The target was UPF0122 protein CVV04_02905 from Firmicutes bacterium HGW-Firmicutes-9.

Target sequence: MDRLVELGQLMDWYGAFLTERQRSLVRQYAYEDCSLGEIAEREGISRQAVRDAILTAETELKNMESKLNLIETNEKLRVLIEQLDNTQLNEAQKDLLRQIRELVSEEEDGV

Starting nanobody, numbered sequentially along the chain: QVQLQESGGGLVQAGGSLRLSCAASGNVSRIKVMGWYRQAPGKEREFVAAINFFGNTAYADSVKGRFTISRDNAKNTVYLQMNSLKPEDTAVYYCASGPTGYWGQGTQVTVSS

Predicted structure:
Amino acid sequence: MDRLVELGQLMDWYGAFLTERQRSLVRQYAYEDCSLGEIAEREGISRQAVRDAILTAETELKNMESKLNLIETNEKLRVLIEQLDNTQLNEAQKDLLRQIRELVSEEEDGV
Amino acid sequence: QVQLQESGGGLVQAGGSLRLSCAASGNVSRIKVMGWYRQAPGKEREFVAAINFFGNTAYADSVKGRFTISRDNAKNTVYLQMNSLKPEDTAVYYCASGPTGYWGQGTQVTVSS
Repeated sequence: MDRLVELGQLMDWYGAFLTERQRSLVRQYAYEDCSLGEIAEREGISRQAVRDAILTAETELKNMESKLNLIETNEKLRVLIEQLDNTQLNEAQKDLLRQIRELVSEEEDGV
Repeated sequence: QVQLQESGGGLVQAGGSLRLSCAASGNVSRIKVMGWYRQAPGKEREFVAAINFFGNTAYADSVKGRFTISRDNAKNTVYLQMNSLKPEDTAVYYCASGPTGYWGQGTQVTVSS
């Protein structure tokens, strides 16, 4: 998996657990595709300080996933749900699958 | 639109114990992980412990073996049992939930020597 794609996924699941400063730097780097130099200029610190802060944040995010496994488990569930959806299901089974899919979904519309 | 309410903080002597609670209310079906962070005066907020809805746990090295996180699914509540407390454990302890990033107001823990 590309490093920036992986970092974005880690941010999606665990970013709330970083400090506000860490989130800001990682968002600029992973979501906004800013260079380390651009971030350093915006933040008024060196490129190396930006790199170090992002690496520290990435290490913390990876450590959380290694222990909590939310990303891995969610991906496995999505694969199993798709496989089950591709079988012959009766209406009761389809309804159970729909309920399971809603529990695994990251987005929720609340409508 | 999750509300997190911490409780159980207070003043305790070094070597003592406290139990923190964090009750979640509102739209709790989206919570996949809950945890504790702490912030001492003049320091950045740091991770303490987390538990996911499968029961897997994670701890900061500084608290491993002394603190235990647990959950009561029926009450949508997580607990932090803090044993063998040290003065360096003094901080405001915050409950947080994810992935959607809700935080409680914090509860003060003060460990006197």

All structures were modeled, and every effect on binding is a prediction rather than a measurement.

## Variant 1

R30E (CDR1) with F54T (CDR2) gave a predicted gain in binding over the starting sequence and became the parent sequence. R30 lost its salt bridge to target E108, leaving E30 only grazing target E107. T54 largely withdrew from target T73, while binder F53 settled against target T73 and L77. This repacking may have offset the losses.

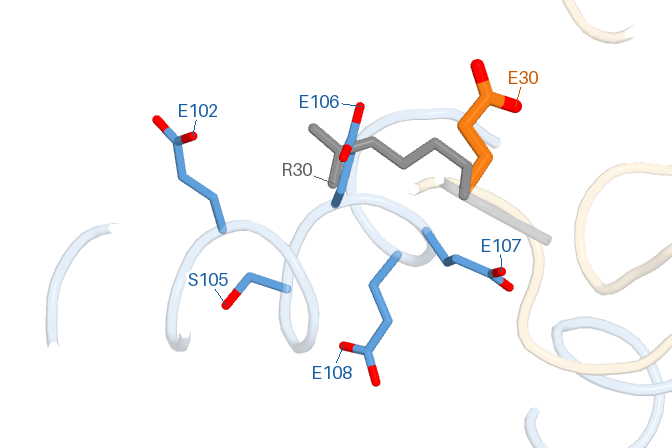
R30E near target E107 and E108, with the old side chain gray, the new one orange and target residues blue. Here and below, any dashes link polar atoms that lie close in one sampled model; a bond that most other predictions lack is treated as absent in the text.

## Variant 2

Carrying S29Y and I31K (CDR1) and A50W (CDR2), the binder was predicted to interact far more weakly than the parent sequence. No reliable binding mode emerged. S29 and I31 had made little or no contact, but A50 had rested against target L68, where tryptophan may not have fitted.

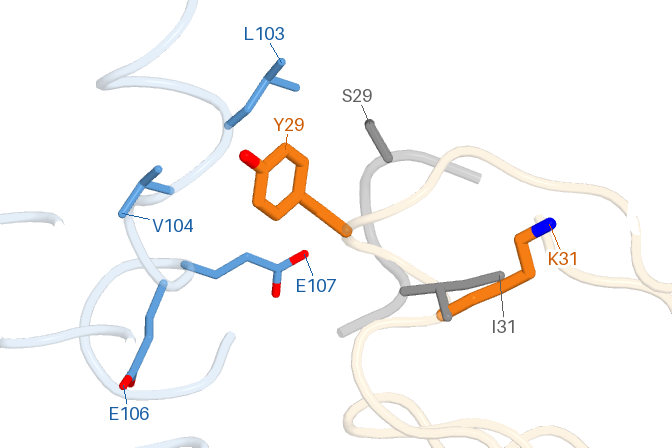
S29Y and I31K near target L103, V104, E106 and E107.

## Variant 3

N52M and T57F (CDR2) with G101I (CDR3) were expected to weaken the complex greatly. The binder could not be placed with confidence. T57 and G101 had been marginal, whereas N52 had hydrogen-bonded to the backbone of target L68, an interaction methionine cannot reproduce.

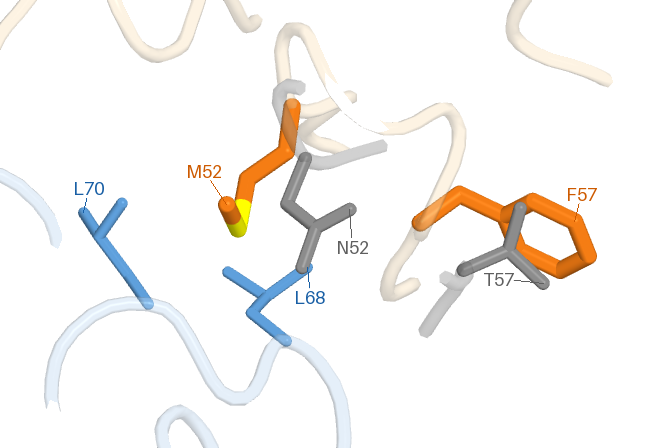
N52M and T57F near target L68 and L70.

## Variant 4

V33A (CDR1), A58I (CDR2) and G98L (CDR3) were predicted to strengthen binding, and all were carried forward. In a shifted pose, I58 kept alanine's contacts with target K67 and L68 and also reached N63 and M64. L98 lay against target Y14, F17 and L70, where glycine had only brushed F17. A33 gave up target F17 but retained L70. Greater burial of nonpolar surface probably explained the gain, although no mutation was tested alone.

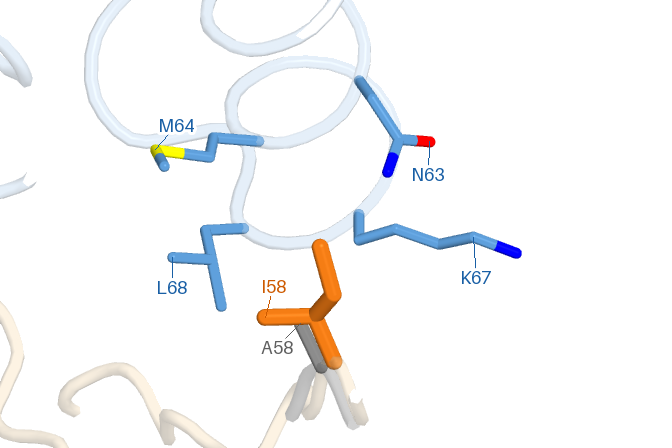
A58I beside target N63, M64, K67 and L68.

## Variant 5

With I51E (CDR2) and G101M (CDR3), the modeled complex was about as stable as before, and the parent sequence was kept. Position 51 remained peripheral, while M101 reached target G15, A16 and R23. Binder R45 gained hydrogen bonds to the backbone of target A16 and L18, but binder Y37 lost its bond to target F17. These changes may have canceled out.

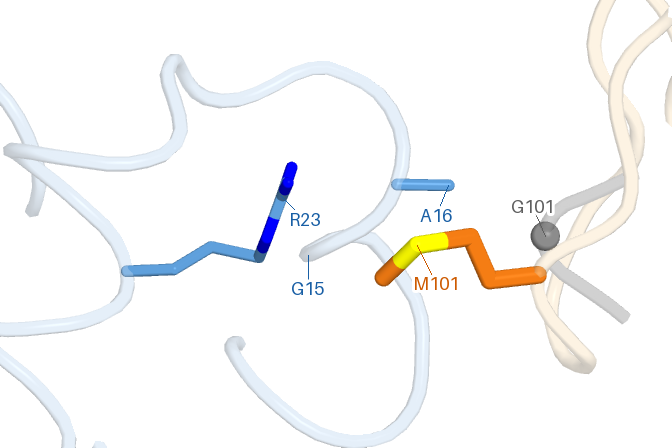
G101M beside target G15, A16 and R23.

## Variant 6

The predicted effect of G35A (CDR1), N56G (CDR2) and L98V (CDR3) was unfavorable. Positions 35 and 56 lost their faint contacts, while V98 kept leucine's partners and added target L68. The pose shifted, however, costing binder Y37 its hydrogen bond and binder F47 its packing with target F17. A poorer fit around F17 may have outweighed gains elsewhere.

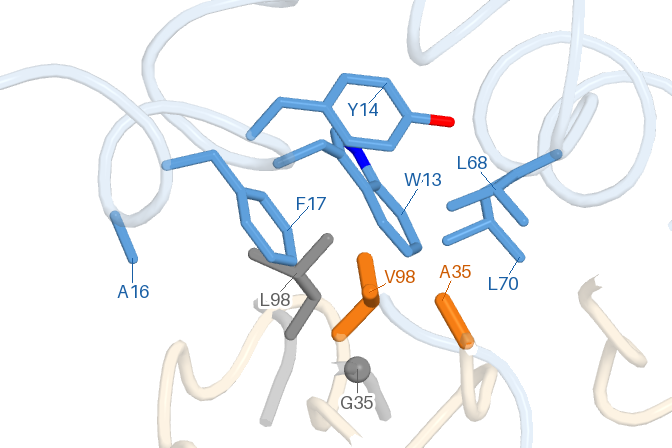
L98V and G35A near target Y14, F17, L68 and L70.

## Variant 7

F53R with N56S, both in CDR2, gave a predicted gain and became the new parent sequence. R53 abandoned phenylalanine's contacts with target L70 and T73, and S56 remained marginal, so the local contacts did not explain the improvement. In the binder framework, E44 gained a hydrogen bond to target T19, and F47 met target M64.

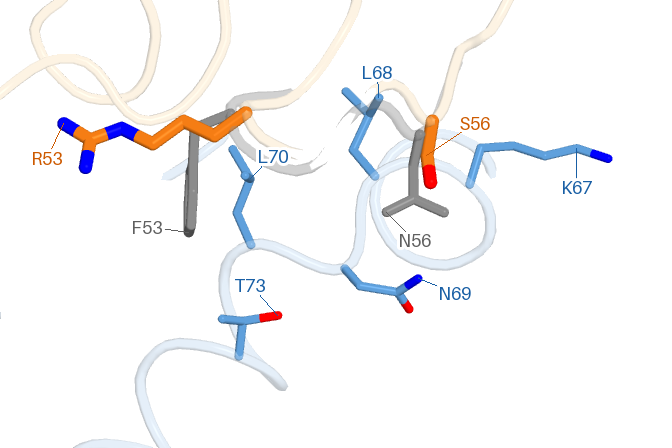
N56S and F53R near target K67, L68, N69, L70 and T73.

## Variant 8

Carrying A96T and G101I in CDR3, the binder formed a much weaker predicted interaction. T96 lost alanine's contact with target F17, I101 packed against target A16, and binder E44 released target T19. Because methionine had been tolerated at 101, the larger, more polar threonine at 96 was the likelier cause, although isoleucine was not ruled out.

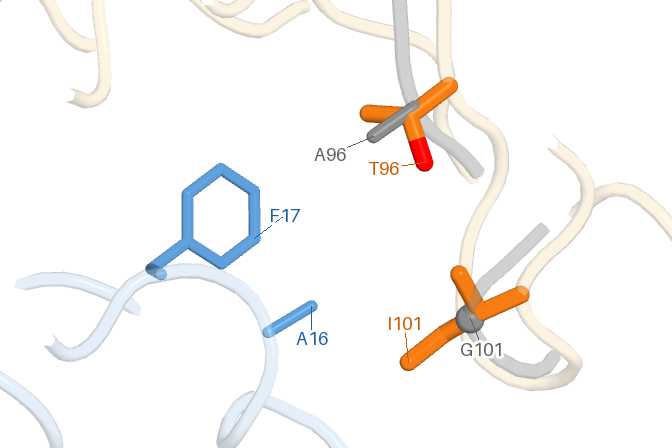
G101I and A96T near target A16 and F17.

## Variant 9

V28T (CDR1), T54A (CDR2) and T100E (CDR3) were expected to leave binding essentially unchanged and were not retained. None of these positions engaged the target consistently, before or after mutation. Binder E44 and F47 lost their respective contacts with target T19 and M64, suggesting that neither was essential.

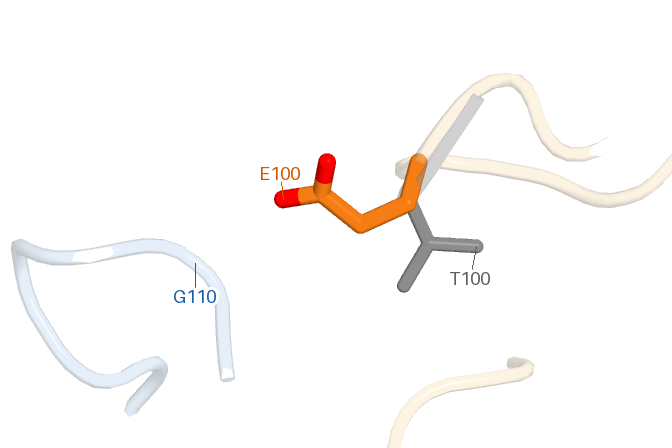
T100E near target G110.

## Variant 10

G35R (CDR1) with A96D (CDR3) was predicted to weaken binding sharply. No dependable pose was found. G35 had grazed target F17 and A96 had packed against it, so the mutations probably brought bulk and charge into a tight, nonpolar site.

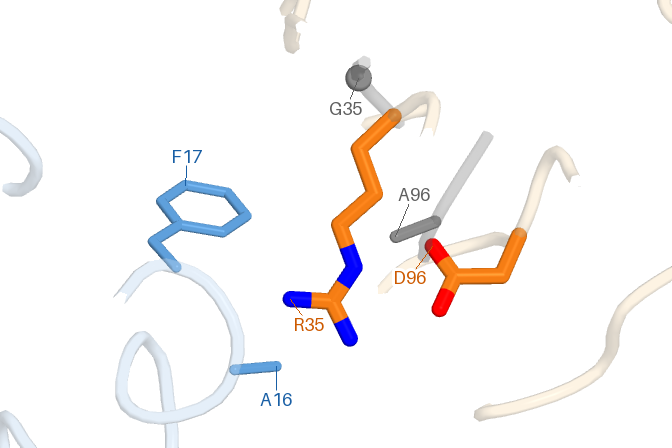
G35R and A96D near target A16 and F17.

## Variant 11

With G35P (CDR1) and L98Y (CDR3), the modeled complex was far less stable. Its arrangement was uncertain. Tyrosine may have overfilled the space leucine occupied among target Y14, F17 and L70, and proline may have distorted the binder strand beside target F17.

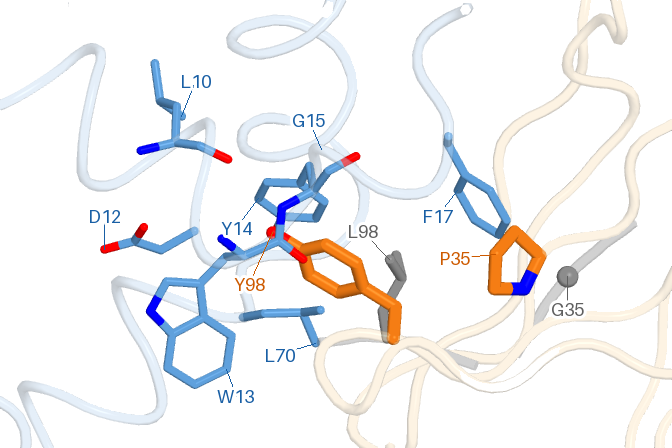
L98Y and G35P, superimposed on the parent pose, near target Y14, F17 and L70.

## Variant 12

The predicted effect of G35Y (CDR1) with L98F (CDR3) was strongly unfavorable. The binder had no well-defined position. Although phenylalanine preserved the nonpolar character of 98, adding two rings beside target F17 probably caused crowding.

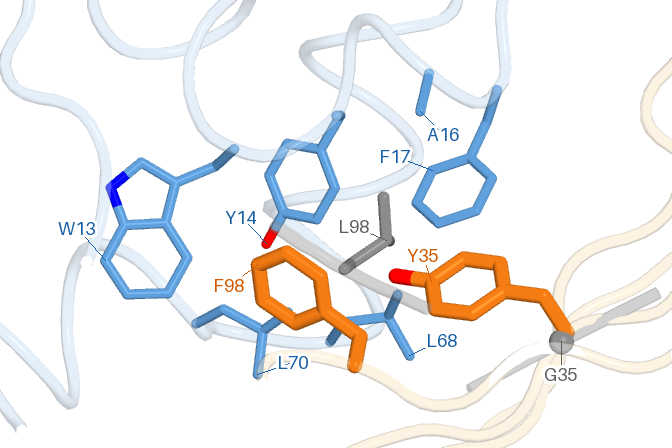
L98F and G35Y near target Y14, F17, L68 and L70.

## Variant 13

N52Y with S56W, both in CDR2, gave a large predicted loss relative to the parent sequence. No credible pose remained. As with N52M, the amide that bonded to the backbone of target L68 was removed. Tryptophan also added bulk where serine had only skimmed target K67 and L68.

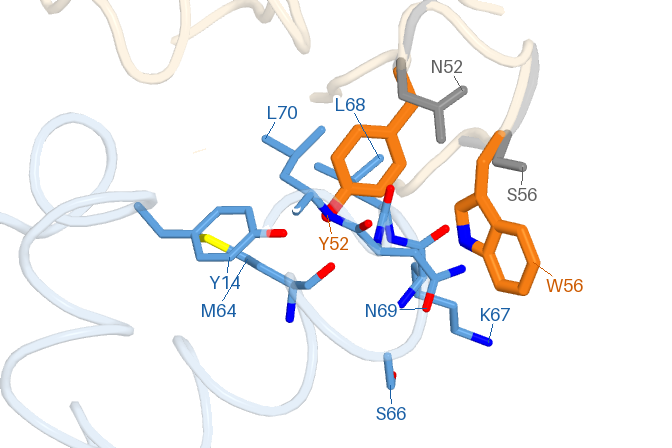
N52Y and S56W, overlaid on the parent pose, near target K67, L68, N69 and L70.

## Variant 14

Carrying G35M (CDR1) and L98W (CDR3), the binder was predicted to interact much more weakly. Its placement was unresolved. Both side chains grew beside target F17, again suggesting limited room, although the paired mutations could not show which position was less tolerant.

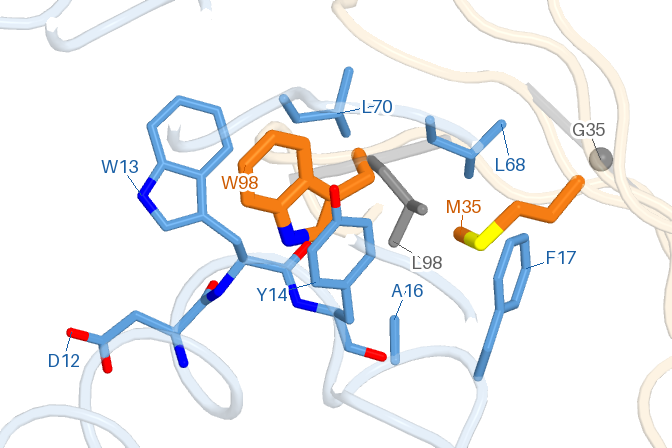
L98W and G35M, placed on the parent pose, near target W13, Y14, F17 and L70.

## Variant 15

I51L and I58T in CDR2 were expected to weaken the complex. Position 51 still barely reached target L68. T58 kept target K67 and L68 but lost N63 and M64, reverting to the contacts alanine had made. Isoleucine's longer nonpolar side chain therefore appeared better suited to this helical surface.

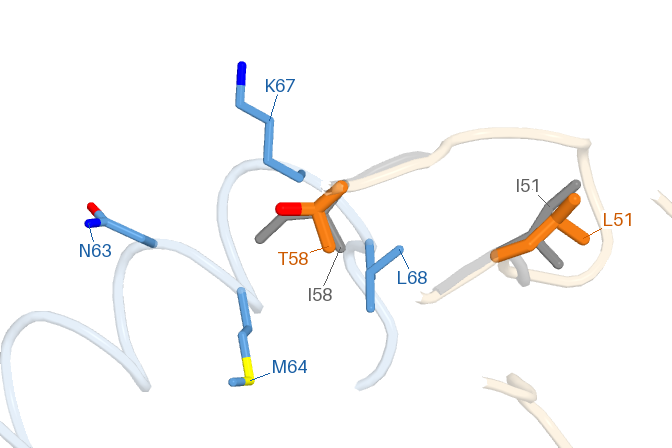
I58T and I51L near target N63, M64, K67 and L68.

## Variant 16

I58N (CDR2) with P99A (CDR3) was predicted to weaken binding severely. The model gave no trustworthy binding mode. Asparagine put a polar amide where isoleucine had covered target M64 and L68, while alanine removed the ring that had rested on target W13. Either could have contributed.

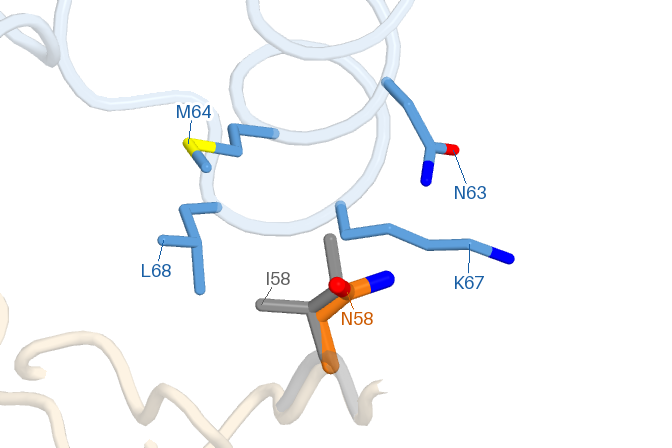
I58N, superimposed on the parent pose, near target N63, M64, K67 and L68.

## Variant 17

With K32R and A33L (CDR1) and L98F (CDR3), the modeled complex was much less stable. The binder could not be positioned reliably. All three original residues had contacted target L70, so enlarging them together may have crowded it. Arginine may also have disturbed lysine's packing on target W13 and its hydrogen bond to the backbone of target L103.

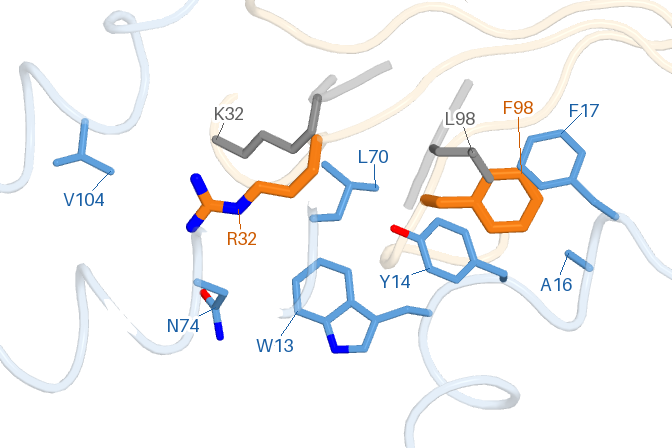
K32R and L98F near target W13, Y14, F17, L70 and V104.

## Best design and target preferences

Variant 7 was the best design, combining R30E, V33A, F53R, F54T, N56S, A58I and G98L. It was predicted to bind far better than the starting sequence, with moderate confidence in the modeled interface.

Final sequence: QVQLQESGGGLVQAGGSLRLSCAASGNVSEIKAMGWYRQAPGKEREFVAAINRTGSTIYADSVKGRFTISRDNAKNTVYLQMNSLKPEDTAVYYCASLPTGYWGQGTQVTVSS

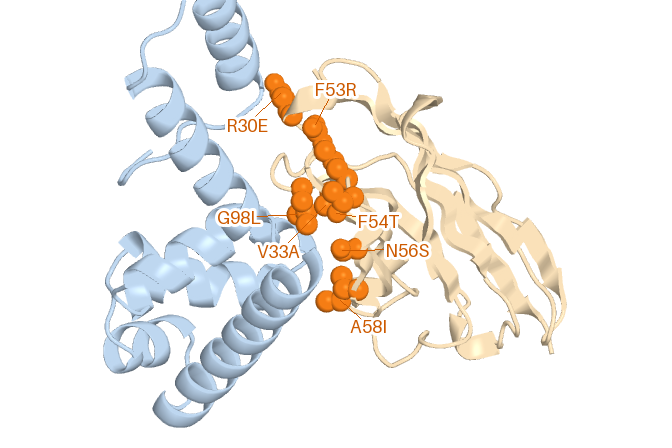
The final complex, with the target pale blue, the binder pale orange and side chains differing from the start shown as orange spheres.

The predictions favored close nonpolar packing around target F17, provided by aromatic binder residues Y37 and F47 and small A50 and A96, with glycine at 35. They favored leucine at binder position 98 against target Y14, F17 and L70, alanine at 33 beside target L70, and isoleucine at 58 across target N63, M64, K67 and L68. Binder K32 and P99 covered target W13, and binder K32 and N52 supplied hydrogen bonds to the backbone of target L103 and L68, respectively. Binder positions 28, 54 and 100 appeared permissive, while binder R45 remained near the like-charged target R23, a possible liability.

The predictions disfavored variants that replaced G35, placed aromatic residues at 98, introduced polar groups at 58 or 96, enlarged A50, or traded the N52 amide for a bulkier side chain. Because mutations were always combined, these preferences remained inferences about individual positions.